The target was the murein DD-endopeptidase MepH from Gammaproteobacteria.

Target sequence: MATTPASPAPAPRAAMRLARLLPLAMLLTLAGCAGPQLATRDAEGLSMDRAMILSEARQSLGTPYRFGGTDASGLDCSGLVQRVYSRAGISVPRTSRRQFARLPPIDEARPGDLLFFDTAGGGDASHVGIYLGDGEMIHAPGRGRRVSVTSLALDYWQERFLGAAAPAP

Starting minibinder sequence: MEIEDMNKEQLVEELFKDNAAIAFDLADLQEAVKKSDSIDDEDKKKILKLLEFISKEQDEDKKVLQKLKKKVEEEQ

Structure prediction before any mutation:
Amino acid sequence: MATTPASPAPAPRAAMRLARLLPLAMLLTLAGCAGPQLATRDAEGLSMDRAMILSEARQSLGTPYRFGGTDASGLDCSGLVQRVYSRAGISVPRTSRRQFARLPPIDEARPGDLLFFDTAGGGDASHVGIYLGDGEMIHAPGRGRRVSVTSLALDYWQERFLGAAAPAP
Amino acid sequence: MEIEDMNKEQLVEELFKDNAAIAFDLADLQEAVKKSDSIDDEDKKKILKLLEFISKEQDEDKKVLQKLKKKVEEEQ
């Protein structure tokens, strides 16, 4: 008479090995997505310089984009930054590349700070805007467009973000 | 500066900025369509598929611009 043997369930050891491999695979996947992350800090009070920068930036809304432009008749992205900061008594370099290279870097952007992006795909700071607070940036987008506000929640900006700088104290 | 006043390097740089501005416009439109209350889900799917196709074409144009930039740099 053959007694039916109870089949032992090996599932605990196989499940335990599979469960241990899953956390490692998740960790490797997350590490592959690491890059500079746009971080902001809006709770801090505004200095007089920053209040002036934000006021001058908002007054630039609607100005036409113009390559090489630095005045009210037309602005490019780094020209907007230069004009706004100049009106607050702060000198910054002319191009976005030099602005990113020369200005004091920061980890968390505050209202008035600069945000830099690689929009051309070459690894250089090809675009710059002014952080307004509340997840918004003002910038000169390009030819045929005007100085405008854009949401930083858009994946487009997050994927291209290079870093932030604080020319103002 | 007007287009006729630009040298080759400046023109390539302007073309890169224009291409990037188009890419931003497409991303902004995709988000607006996703969030719209006035477009039903079937139409959203069709519109997003079209915008994705256009975004891929824009990205191929960027690759052409990268090759052109390299060629202009070699002439210097």

All structures and binding effects described here were computed, and none was measured.

## Variant 1: F24W

In the binder's first helix, F24 lay against the target's T150, L154, Y156 and W157. Replacing it with tryptophan reduced predicted binding, and the starting design remained the parent. The variant could not be placed reliably on the target, perhaps because the larger double ring fitted this largely hydrophobic patch poorly.

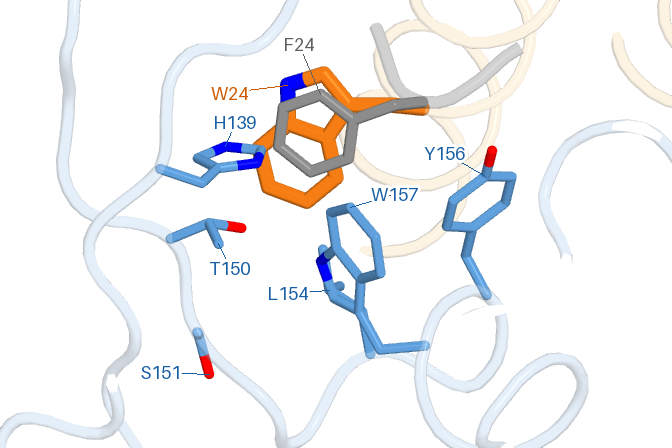
F24W near target L154, Y156 and W157, with the old side chain in gray, the new one in orange and target residues in blue. These views use one predicted model apiece and draw its polar contacts as dashes; a bond that most other predictions lack is treated as absent in the text.

## Variant 2: S38A+F53E

Neither S38, in a binder loop, nor F53, in the second helix, made lasting contact with the target. The pair outperformed the parent in silico and was carried forward. The new residues also stayed off the interface, while binder D18 lost its salt bridge to target R145 and settled against R143. These contacts did not explain the gain.

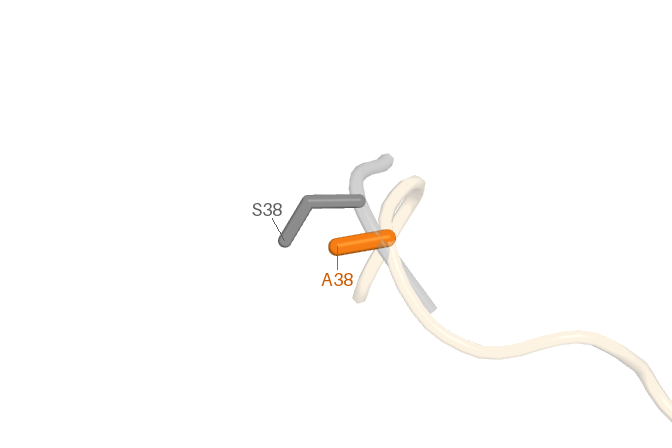
S38A, with no target residue near enough to be drawn.

## Variant 3: E13M

E13, in the first helix, rested on target F67. With methionine there, predicted binding was sharply reduced, and no dependable pose emerged. Methionine usually suits an aromatic neighbor, so glutamate's charge may have mattered in a way its one contact did not reveal.

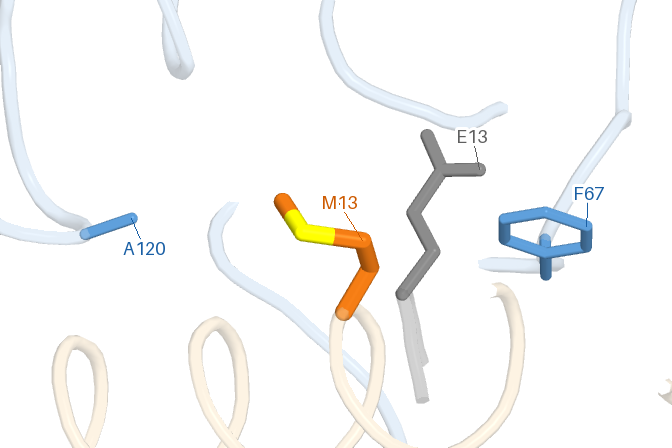
E13M beside target F67 and A120.

## Variant 4: F24H

In the current parent, binder F24 touched target H139 as well as T150, L154, Y156 and W157. The histidine variant was expected to be a much weaker binder. Its position on the target was uncertain, and a smaller, more polar ring probably made a poor partner for these greasy side chains.

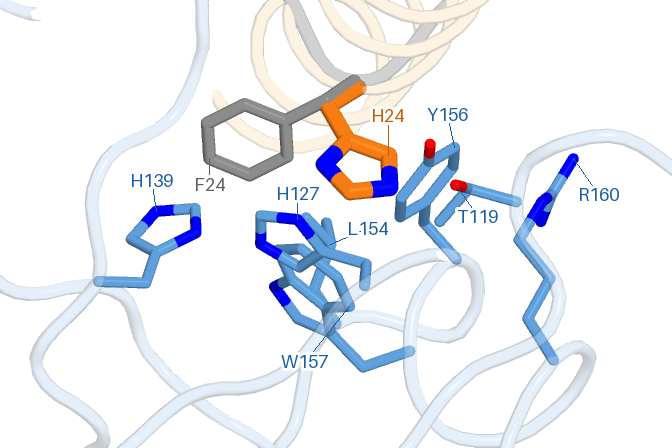
F24H laid onto the parent's pose, among target H139, L154, Y156 and W157.

## Variant 5: A20Y

One helical turn away, binder A20 touched target T119 and hydrogen-bonded to Y156 through its own backbone. Tyrosine here underperformed badly in silico, leaving no well-defined complex. Where the helix ran this close to the target, there was probably little room for a large ring.

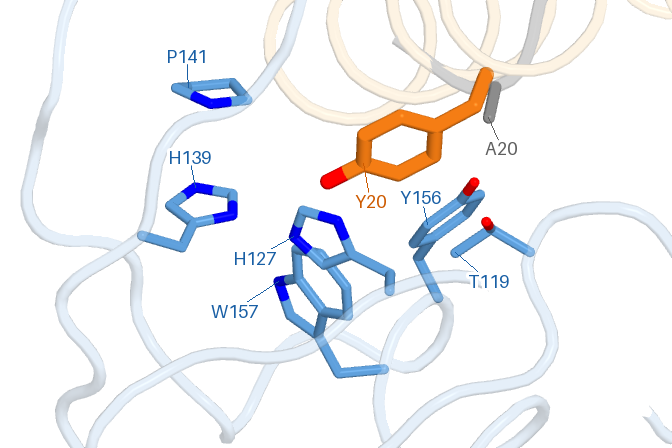
A20Y with target T119, H127, Y156 and W157.

## Variant 6: F24W+Q66L

This variant combined tryptophan at binder F24, which sat in the patch around target Y156 and W157, with leucine at Q66, a second-helix residue hydrogen-bonded to the backbone of target A120. Predicted binding was greatly reduced, and the pose became unreliable. Tryptophan had already fared poorly alone, and leucine's side chain cannot hydrogen-bond, so both may have contributed.

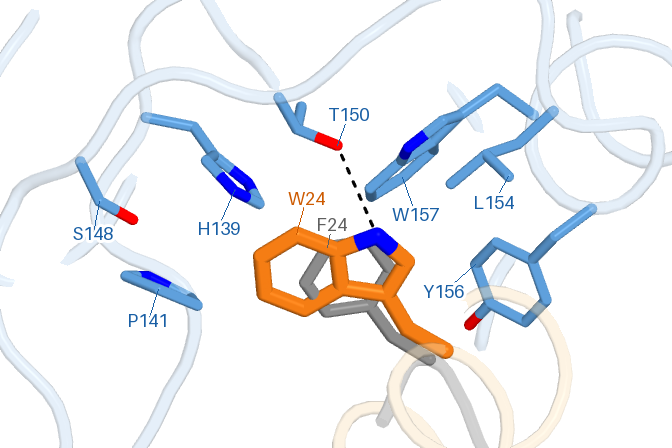
F24W near target H139, L154, Y156 and W157.

## Variant 7: K62Q

K62, in the binder's second helix, leaned on target A120 and, in the starting design, had lain near the like-charged target R160. Glutamine improved predicted binding markedly, and this variant became the parent.

Q62 kept the A120 contact and added a hydrogen bond to the backbone of target T119. Binder F24 gained target T119, H127 and P141 while leaving T150, and binder A20 lost its contacts with T119 and Y156. The neutral amide probably helped by engaging the loop backbone, and possibly by relieving charge repulsion.

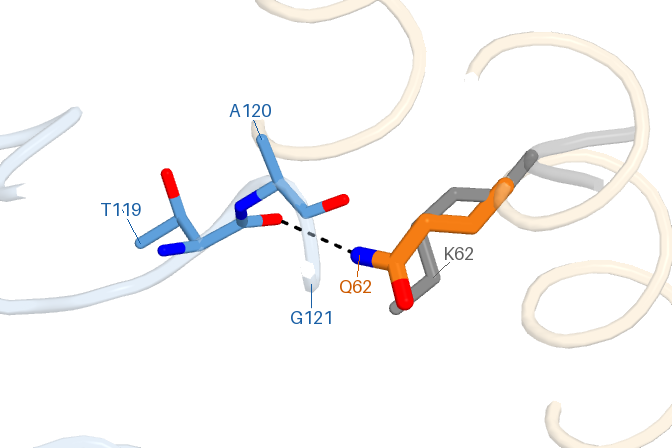
K62Q beside target T119, A120 and G121.

## Variant 8: E14D+D25N

Both substitutions fell in the first helix, where E14 touched target F67 and formed a salt bridge with R143, and D25 formed another with R145. The variant underperformed the parent by a wide margin in silico.

D14 kept both contacts, but N25 offered R145 only a hydrogen bond. Despite some new packing elsewhere, binder K17, A21 and A23 lost their contacts with target S126, R145 and Y156, respectively. The missing charge, the shorter reach of aspartate, or both may have unsettled the helix.

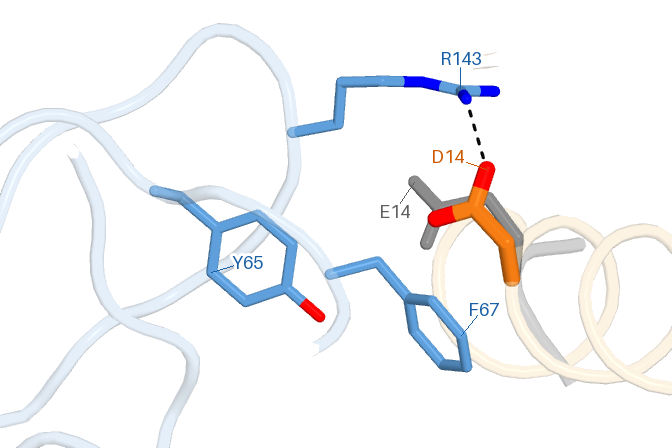
E14D with target Y65, F67 and R143.

## Variant 9: D18Q+Q66R

Binder D18 now formed a salt bridge with target R143, while Q66 hydrogen-bonded to the backbone of target A120. The double substitution was expected to be a stronger binder and took over as the parent.

Q18 hydrogen-bonded to target R145, and the binder's new R66 kept the A120 bond while also reaching G121. Binder I3 gained a contact with target R143, and E14 a hydrogen bond to Y65. Longer polar side chains may have suited both sites, though neither substitution was tested alone.

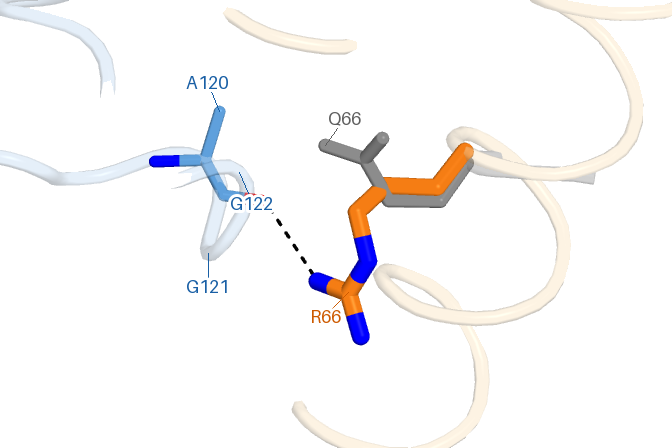
Q66R next to target A120, G121 and G122.

## Variant 10: F24A+I39L

Binder F24 was by now nestled among target T119, H127, H139, P141, Y156 and W157, whereas I39, in a binder loop, had no regular target partner. Together the substitutions reduced predicted binding severely, and no trustworthy pose remained. Removing the ring from its pocket was the likelier cause, although I39L could have affected the binder's fold.

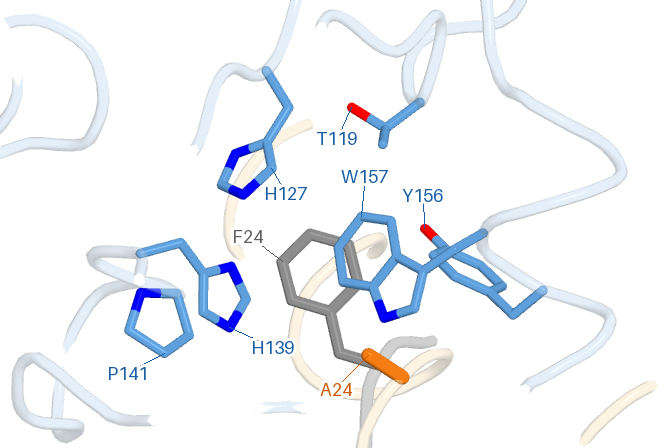
F24A amid target T119, H127, H139, P141, Y156 and W157.

## Variant 11: A23G+F24A

Here alanine at the pocket position F24 came with glycine at the neighboring A23, which rested on target Y156. The variant was expected to be a weaker binder than the parent.

This time a pose held, but A24 reached only Y156, and G23 scarcely grazed it. Binder A20 regained its contacts with target T119 and Y156, and E14 packed against R143. These gains apparently could not make up for the lost packing.

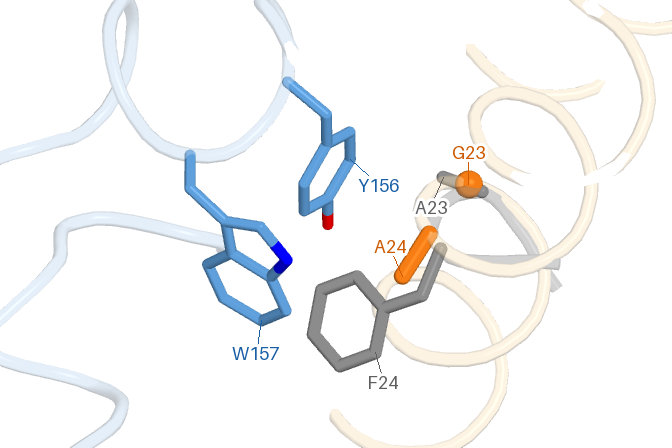
A23G+F24A near target Y156 and W157, with the parent laid onto the new pose.

## Variant 12: Q18P+A23K

In the first helix, Q18 hydrogen-bonded to target R145 and A23 touched Y156. This pair fell far short of the parent in silico and had no settled placement. Proline tends to disrupt a helix, and lysine may have brought unwelcome bulk and charge near target Y156 and R160, but their effects could not be separated.

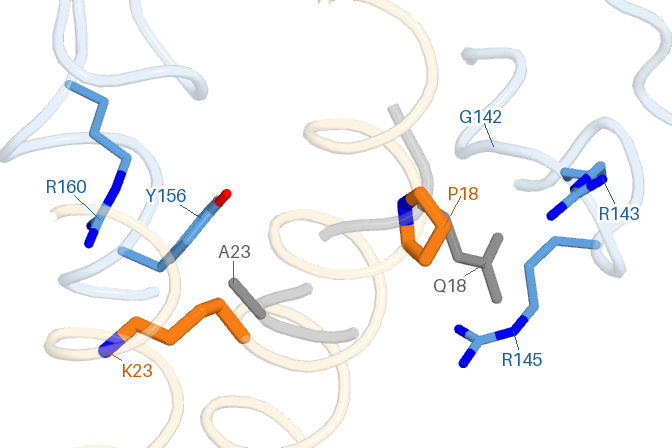
Q18P+A23K with target R143, R145, Y156 and R160.

## Variant 13: K17R+A23G

Binder K17 hydrogen-bonded to the backbone of target S126, and A23 lay against Y156. With arginine and glycine in their places, predicted binding was essentially unchanged, so the parent stayed.

R17 traded the S126 bond for a hydrogen bond to target Y65, packing on F67 and a salt bridge with D76. Binder E14 added packing against Y65 and R143, while G23 all but lost Y156. Gains and losses may have cancelled, or each substitution may have mattered little.

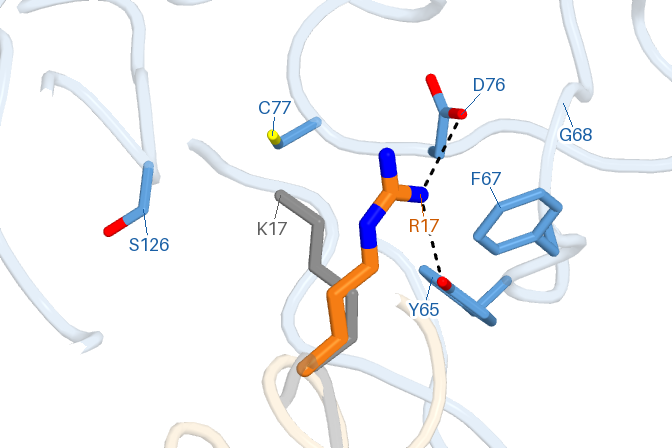
K17R among target Y65, F67, D76 and S126.

## Variant 14: E13N+F16Y

E13 and F16, both in the first helix, touched target F67 and A120, respectively. Predicted binding was strongly reduced by this pair. Y16 still met A120, and binder R66 gained a hydrogen bond to the backbone of target G121, but N13 no longer held F67. As with E13M, losing the glutamate may have been costly, though tyrosine's added hydroxyl could also have contributed.

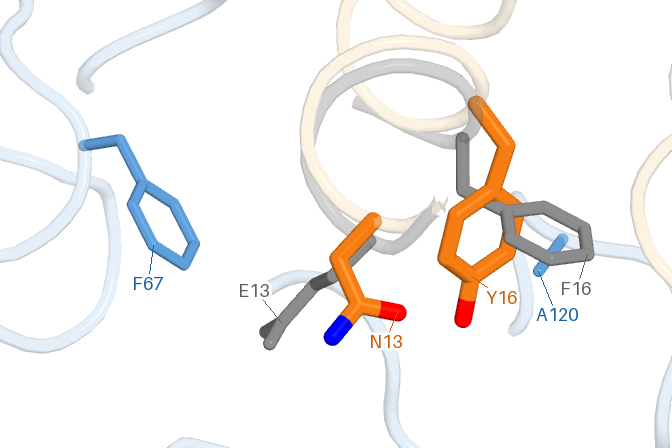
E13N+F16Y beside target F67 and A120.

## Variant 15: Q18E+A21I

Binder Q18 and A21 both met target R145, the first through a hydrogen bond and the second by packing. The variant was expected to be a far weaker binder, and its pose was unresolved. An acid had been accommodated at position 18 in earlier parents, so crowding by the branched isoleucine seemed the likelier cause, though it was not isolated.

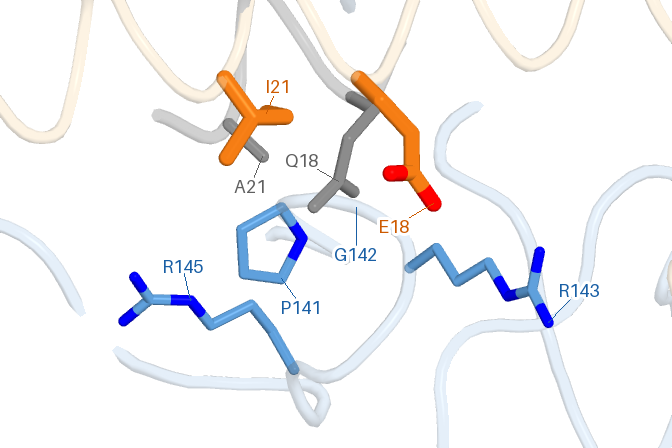
Q18E+A21I with target P141, G142, R143 and R145.

## What the predictions favored

The best design was variant 9, which carried S38A+F53E+K62Q+D18Q+Q66R. It had a confidently modelled interface and was expected to be a much stronger binder than the starting design.

Best design sequence: MEIEDMNKEQLVEELFKQNAAIAFDLADLQEAVKKSDAIDDEDKKKILKLLEEISKEQDEDQKVLRKLKKKVEEEQ

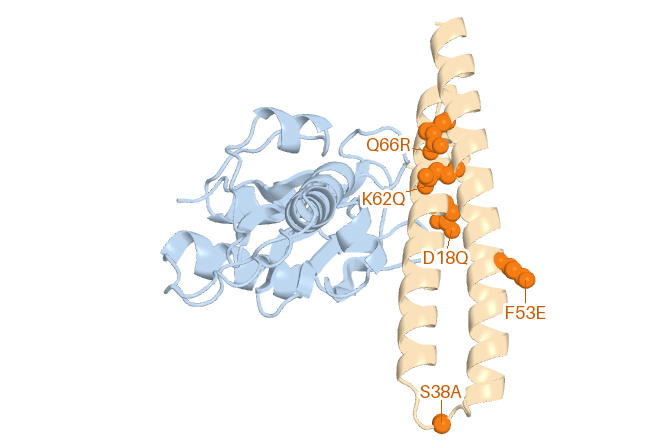
The final complex, with the target in pale blue, the binder in pale orange and the side chains changed from the start as orange spheres.

The predictions favored a first helix anchored by phenylalanine at binder position 24, in the pocket lined by target H127, H139, P141, Y156 and W157. Every variant with tryptophan, histidine or alanine there underperformed in silico. Nearby, they favored small side chains at binder positions 20, 21 and 23, although only position 20 was tested alone.

Target F67 was covered by binder M1, M6, Q10, E13 and E14, with glutamate preferred at position 13. Target R143 and R145 were best served by the acidic E14 and D25 alongside a neutral Q18. From the second helix, the predictions favored polar side chains able to hydrogen-bond to the backbone of target T119 and A120: glutamine at position 62, the clearest single gain, and arginine at position 66, which arrived together with Q18.

The features to avoid, on these predictions, were bulk where the first helix ran close to the target, proline within that helix, lysine at position 62, and shortening or neutralizing its acids at positions 13, 14 and 25, with the caution that several of these were seen only in paired substitutions.